User: The target is undecaprenyl-phosphate Ara4FN transferase from Bacteroidota, possibly just one domain of it.

Target sequence: MMQISVIIPLLNERESLNELHRWIAEVMRKNAFSYEIIFIDDGSTDGSWNEIKRIAAEDNQVKGIRFLKNYGKSQALNIGFKKSKR

Starting nanobody, numbered sequentially: QVQLVESGGGLVQAGGSLRLSCAVSGRTDSVEAMGWFRQAPGKEREFVAGILWNTGYPYVADSAKGRFTISRDNAKNSVYLQMDSLKPEDTALYYCAAKVGNDKFVEFEEDDMNYWGQGTQVTVSS

The predicted pose of the binder on its target:
Amino acid sequence: MMQISVIIPLLNERESLNELHRWIAEVMRKNAFSYEIIFIDDGSTDGSWNEIKRIAAEDNQVKGIRFLKNYGKSQALNIGFKKSKR
Amino acid sequence: QVQLVESGGGLVQAGGSLRLSCAVSGRTDSVEAMGWFRQAPGKEREFVAGILWNTGYPYVADSAKGRFTISRDNAKNSVYLQMDSLKPEDTALYYCAAKVGNDKFVEFEEDDMNYWGQGTQVTVSS
Repeated sequence: MMQISVIIPLLNERESLNELHRWIAEVMRKNAFSYEIIFIDDGSTDGSWNEIKRIAAEDNQVKGIRFLKNYGKSQALNIGFKKSKR
Repeated sequence: QVQLVESGGGLVQAGGSLRLSCAVSGRTDSVEAMGWFRQAPGKEREFVAGILWNTGYPYVADSAKGRFTISRDNAKNSVYLQMDSLKPEDTALYYCAAKVGNDKFVEFEEDDMNYWGQGTQVTVSS
């Protein structure tokens, strides 16, 4: 069976993820596609990963992939810098 | 059980190229994703590149973007890291790692990987 994989790379998109998910799912359902949605978190620091996990809990067709951008143990200064730029 | 064996490391001049290989054996049907990590002397292990096993979707860390390419050959159960335009800063022990299971979530970080190779040394001279 053929399945459509919708691959969505993102960075710091926490506030838009829920609406984006609903829109993609609506399009797929309206067209009766067999699908999955793969959100790829490119190292977000704004809670995007947690939002992906919440969406996946509501939709079994959602998967999440996270890439670490050197945000290891010594990234506290970098995180603070990004938050101050909001 | 999944076993990973890296090869292809060596000594190369700056600007040169190397191709690392990771042969995957054992329960290869359980692999979800593969990654390359590296550790330079005195530094923590860092992510270099990753690939989703079933889709072949690749990702390369910012430090290597445009220079390194990750690929897979499912017929040979192998993953490759093509490293071009090498710099002395790329000198490190390079590890292949595998994430296994049927998870909705894959994180390319050290703690999320289930199996590791022993590493292959890459040394880039100036």

Reply: Every structure and outcome here is a prediction, and none rests on measured binding.

User: The binder's K104, in CDR3, hydrogen-bonds to the target's backbone at A56, D59 and G64. Does K104→Y weaken or strengthen binding?

Reply: It weakens predicted binding, so K104 stays. The mutant has no reliable placement on the target. A rigid ring probably cannot mimic lysine's flexible reach toward backbone oxygens.

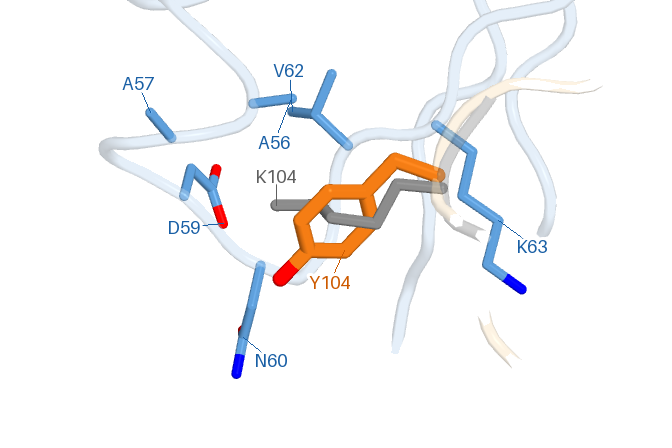
K104→Y near the target's A56, D59 and N60, with the old side chain gray, the new one orange and target residues blue. Throughout, dashed lines are the polar contacts of just the one model drawn; the discussion ignores those that don't recur across predictions.

User: Y59, in CDR2, hydrogen-bonds to the target's D42 and rests against F67. Would ordering Y59→F give me a better binder?

Reply: No, an equivalent one by prediction, so Y59 stays. The binder repositions, and F59 meets the target's I40, I65 and F67. Hydrophobic contact may offset the lost hydrogen bond.

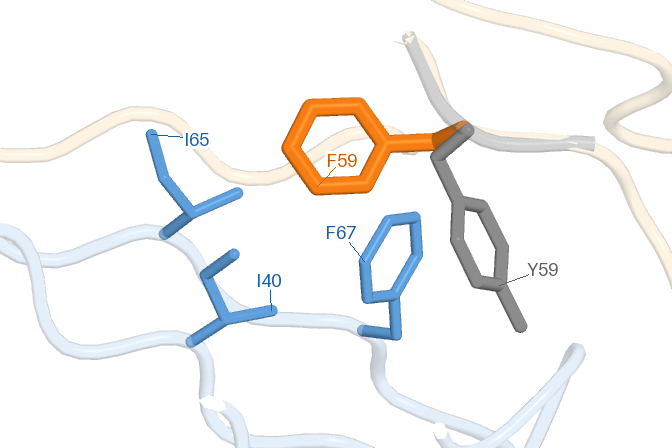
Y59→F by the target's I40, I65 and F67, with the old binder overlaid on the new pose.

User: F105, in CDR3, lies against the target's helix at W49, K53 and A56. Does F105→Q with Y59→V help or hurt?

Reply: Neither, in the model, and the pair is set aside. V59 keeps only the target's F67, and Q105 keeps W49 and K53. A new salt bridge from the binder's E32 to the target's K63 may compensate.

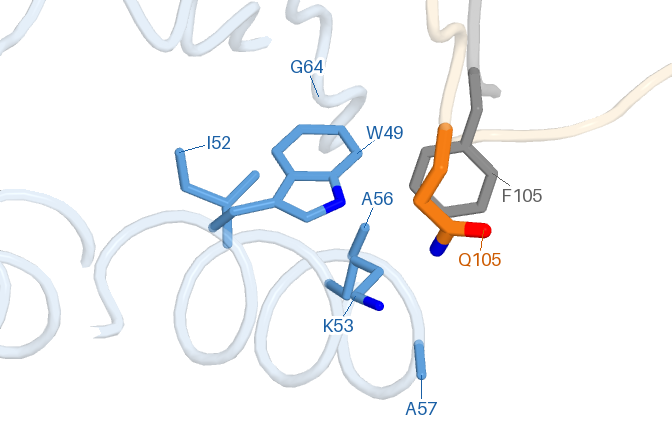
F105→Q beside the target's W49, K53 and A56.

User: If the best design so far acquires Y59→F and K104→L, changing its contacts with the target's D42 and A56, which way would binding move?

Reply: Downward, the prediction says, with no dependable binding pose. Y59→F alone is neutral, which points to K104→L, probably because leucine's side chain cannot donate hydrogen bonds.

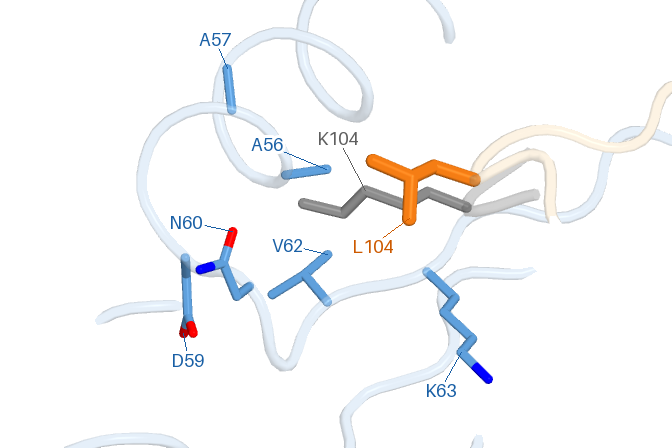
K104→L overlaid on the earlier pose, near the target's A56, D59 and N60.

User: L52 in CDR2 and F108 in CDR3 both touch the target's I65, and F108 also meets F67 and R66's backbone. Tighter or looser after L52→M and F108→I?

Reply: Neither, as modelled, so both original residues stay. M52 still reaches I65, while I108 loses it, keeps F67 and R66, and adds a backbone bond to L68. This patch seems to accept different hydrophobic shapes.

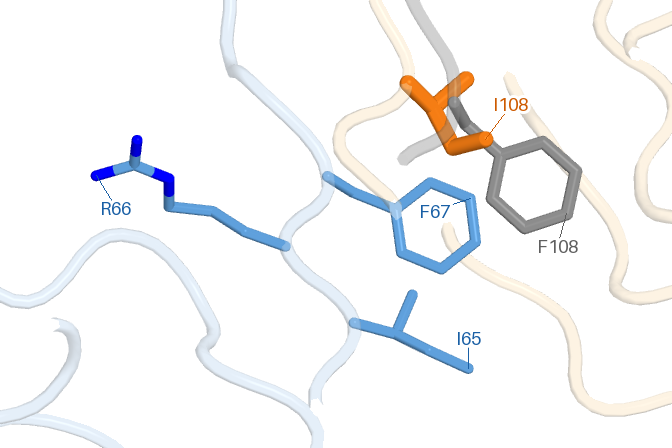
F108→I beside the target's I65, R66 and F67.

User: Y57, in CDR2, covers the target's I7 and I40, while L52, Y59 and F105 meet I65, D42 and W49, respectively. Up, down or flat for L52→K, Y57→A, Y59→W and F105→I?

Reply: Down, by prediction, and no convincing complex emerges. Adding a charge and removing a ring over hydrophobic strands could both cost, but no single mutation can be blamed.

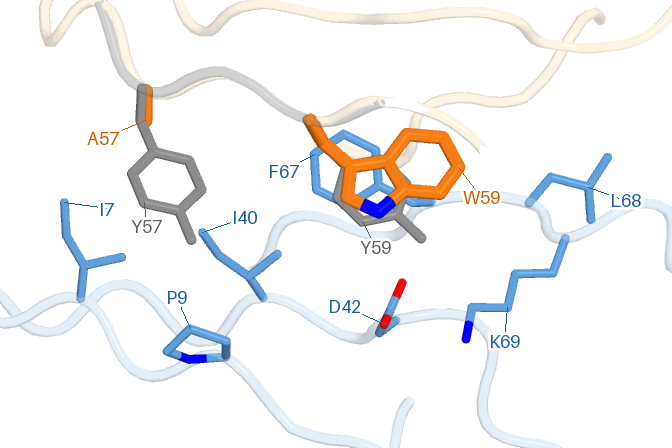
Y59→W and Y57→A overlaid on the earlier pose, near the target's I7, I40, D42 and F67.

User: E107, in CDR3, hydrogen-bonds to the target's W49 and forms a salt bridge with R66. Does E107→Y weaken or strengthen binding?

Reply: It strengthens predicted binding, making this the best design so far. Y107 lies against W49 and R66 without either polar link. Covering those flat side chains may be worth more than an exposed salt bridge.

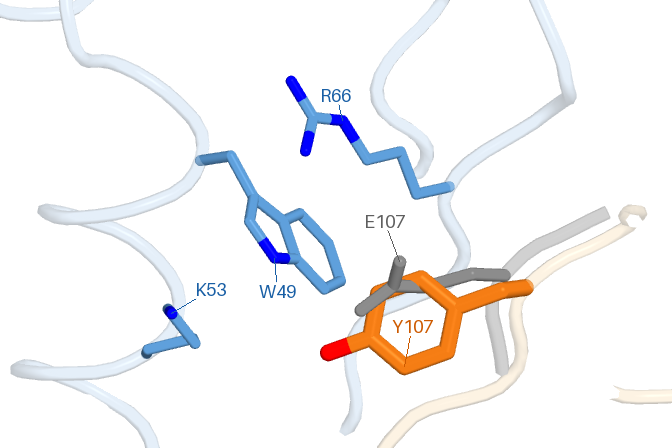
E107→Y beside the target's W49 and R66.

User: With Y107 against the target's W49 and R66, would ordering Y107→W give me a better binder?

Reply: No, a worse one is predicted, and Y107 stays. The binding arrangement becomes uncertain, perhaps because the double ring is too bulky here.

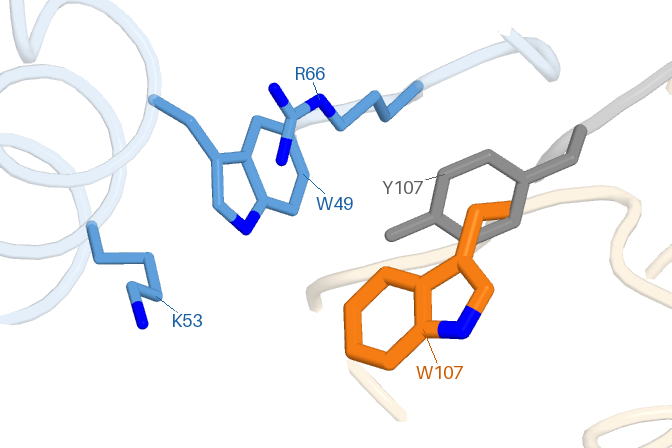
Y107→W near the target's W49 and R66.

User: V106, in CDR3, touches the target's I65 and pairs with the backbone of G64 and R66. Its neighbors F105 and Y107 flank W49, and Y59 bonds to D42. Does combining Y59→T, F105→Y, V106→L and Y107→F help or hurt?

Reply: It hurts in the model. Y105 adds a hydrogen bond to the target's K53 backbone, and L106 and F107 keep the old contacts. However, T59 loses D42 and F108 loses its backbone bond to R66, which may loosen the strand pairing.

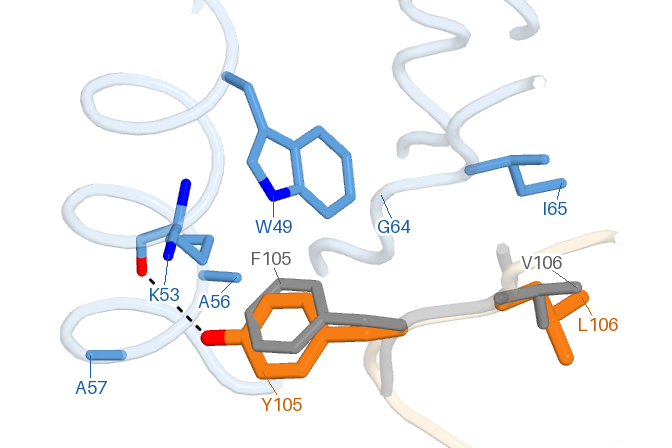
F105→Y and V106→L near the target's W49, K53 and I65.

User: F105 faces the target's helix and G64, and V106 faces I65. If the best design so far acquires F105→I and V106→W, where would binding move?

Reply: Upward, by prediction, and both are carried forward. The new residues keep the same partners. Elsewhere, the binder's E32 pairs with K63, K104 reaches N60 and Y107 hydrogen-bonds to W49, though its D62 loses the salt bridge to K69. Tryptophan may cover I65 more fully, but the credit belongs to the pair.

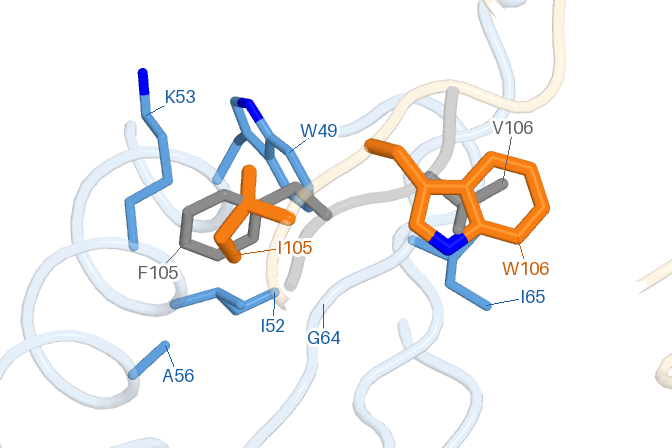
F105→I and V106→W near the target's W49, A56 and I65.

User: L52 now touches the target's I38 and I65, and T55 in CDR2 touches I7. Y107 bonds to W49, and F108 covers I65 and F67. Tighter or looser after L52→F, T55→V, Y107→F and F108→L?

Reply: Looser, as modelled. The binder settles differently, with F52 trading the target's I38 for I40 while V55 and L108 keep their partners. F107 cannot hydrogen-bond to W49, Y59 eases off D42, and I105 leaves A56. These small losses may add up.

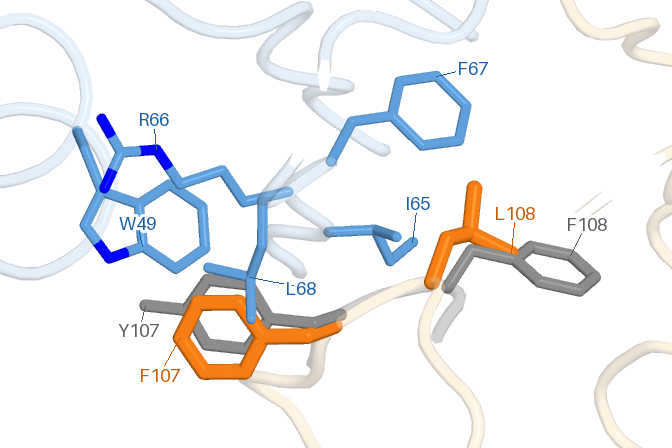
Y107→F and F108→L near the target's W49, R66 and F67, with the old binder overlaid on the new pose.

User: T55 touches the target's I7, and Y59 meets D42 and F67. Up, down or flat for T55→V with Y59→R?

Reply: Flat in the prediction, so neither is kept. V55 still touches I7, and R59 forms a salt bridge with D42 but leaves F67. One interaction seems to replace the other.

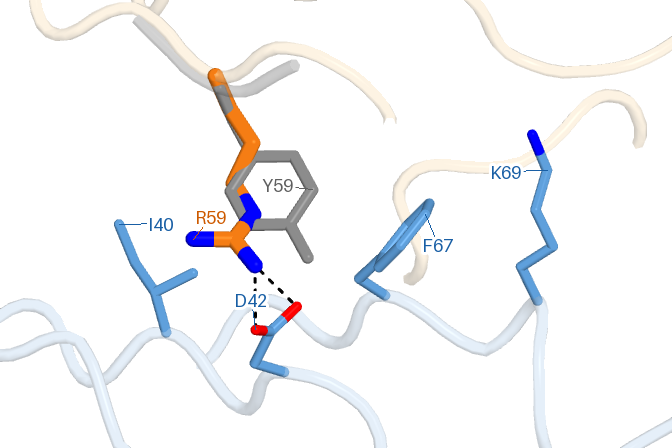
Y59→R near the target's D42 and F67.

User: I105 meets the target's W49, K53, A56 and G64, while D112 in CDR3 has no lasting contact. Does I105→E with D112→G weaken or strengthen binding?

Reply: It weakens predicted binding. E105 keeps only W49 and K53, forming no salt bridge, and G112 stays clear of the target. A charge in this largely nonpolar spot is the likelier cause.

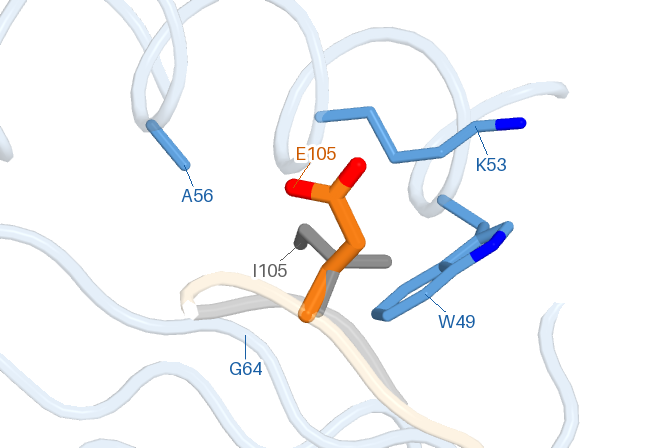
I105→E near the target's W49, K53 and A56, with the old binder overlaid on the new pose.

User: Y57 covers the target's I7 and I40, Y107 meets W49, R66 and L68, and F108 covers I65 and F67. D111, in CDR3, makes no regular contact. Would ordering Y57→W, Y107→R, F108→S and D111→G give me a better binder?

Reply: No, a much worse one is expected. W57 adds the target's P9, but R107 brings a positive charge close to R66. S108 bonds to F67's backbone yet loses I65. Repulsion and reduced hydrophobic cover plausibly share the blame.

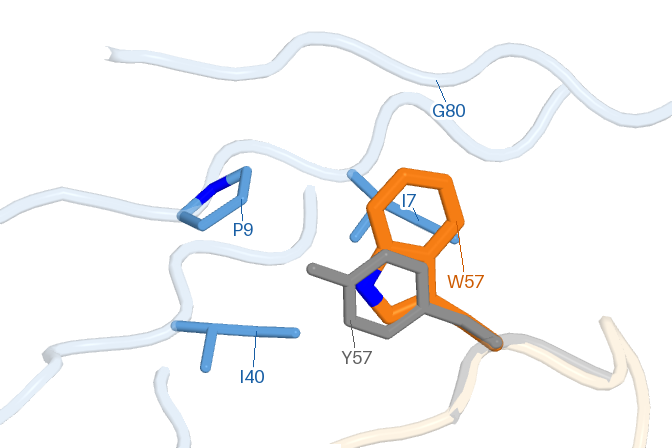
Y57→W near the target's I7, P9 and I40, with the old binder overlaid on the new pose.

User: E32, in CDR1, forms a salt bridge with the target's K63, and I105 sits against the helix. Does E32→Q with I105→F help or hurt?

Reply: It hurts, by prediction. Q32 loses K63, and although F105 keeps isoleucine's partners, K104 loses its contact with A56 and its bond to the target's D59. The missing charge, the larger ring or both could be responsible.

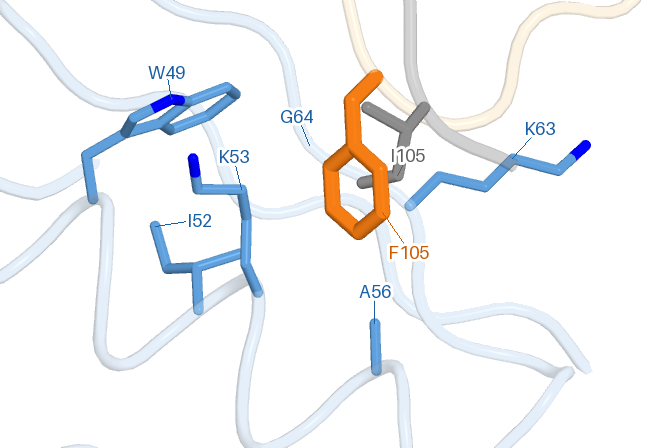
I105→F near the target's W49, K53 and A56.

User: Y107 bonds to the target's W49 and touches R66 and L68. M34 in CDR1, and D112 and N114 in CDR3, have no persistent contacts. If the best design so far acquires M34→V, Y107→T, D112→G and N114→D, which way would binding move?

Reply: Upward in the model, and all four are carried forward. T107 gives up W49, hydrogen-bonds to R66 and still touches L68. Meanwhile, L52 loses the target's I38 and F108 loses I65. The other three mutations remain out of contact and might alter loop shape, but the contacts alone don't explain the gain.

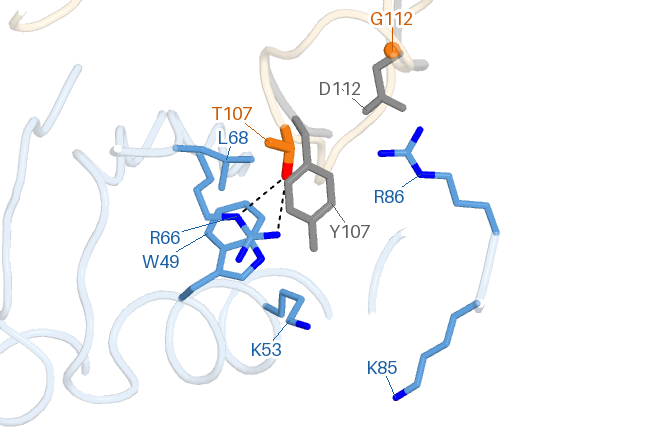
Y107→T and D112→G, shown with the target's W49, R66 and L68.

User: K104 bonds to the target's backbone and touches A56 and N60, while F108 rests on F67. Tighter or looser after K104→R and F108→G?

Reply: Far looser, as predicted, so neither is kept. R104 retains the backbone bonds and adds one to the target's V62. G108 keeps its bond to R66 but loses F67, and T107 lets go of R66 and L68. Glycine's flexibility and missing side chain are likely causes, though arginine may contribute.

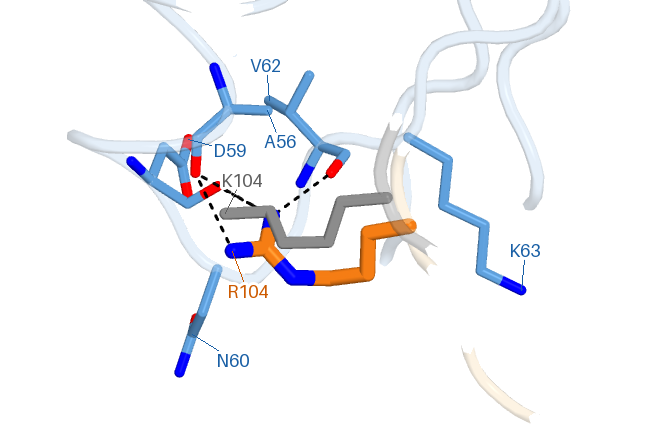
K104→R near the target's A56, D59 and V62, with the old binder overlaid on the new pose.

User: Which design comes out best overall?

Reply: The one carrying M34→V, F105→I, V106→W, E107→T, D112→G and N114→D. It is predicted to bind far better than the start, with a confidently modelled interface.

Its sequence: QVQLVESGGGLVQAGGSLRLSCAVSGRTDSVEAVGWFRQAPGKEREFVAGILWNTGYPYVADSAKGRFTISRDNAKNSVYLQMDSLKPEDTALYYCAAKVGNDKIWTFEEDGMDYWGQGTQVTVSS

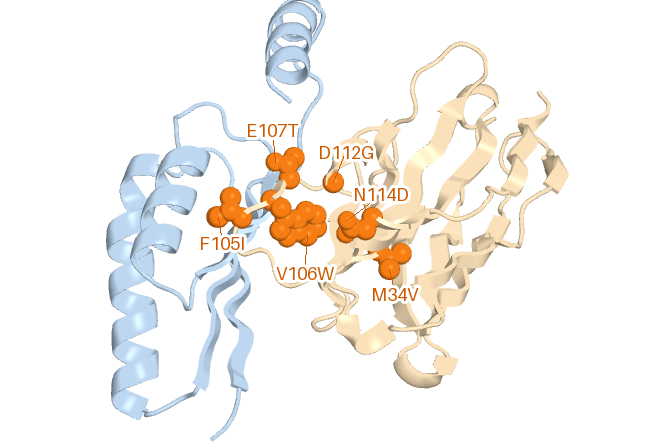
The final complex, with the target pale blue, the binder pale orange and the side chains that differ from the start as orange spheres.

User: What does this target want from a binder?

Reply: The predictions favor a CDR3 that pairs with the target's strand at G64 and R66 through the backbone of binder positions 104, 106 and 108. They favor lysine at 104 to reach the backbone at A56 and D59, isoleucine at 105 against the helix together with tryptophan at 106 over I65, and a sizeable hydrophobic residue at 108 on F67. At 107, tyrosine or threonine beside R66 does well, although threonine is seen only alongside other mutations.

In CDR2, the favored design uses L52, T55 and Y57 to cover the target's I65, I7, P9 and I40. Position 59 is more forgiving, with side chains that meet D42, F67 or both. Around these, the binder's F47 touches F67, its D62 pairs with K69, and its N102 bonds to K63.

The predictions argue against tyrosine or leucine at 104 and tryptophan at 107. Less certainly, because they appear only in combinations, they also disfavor glutamate at 105, arginine at 107 next to the target's R66, and serine or glycine at 108.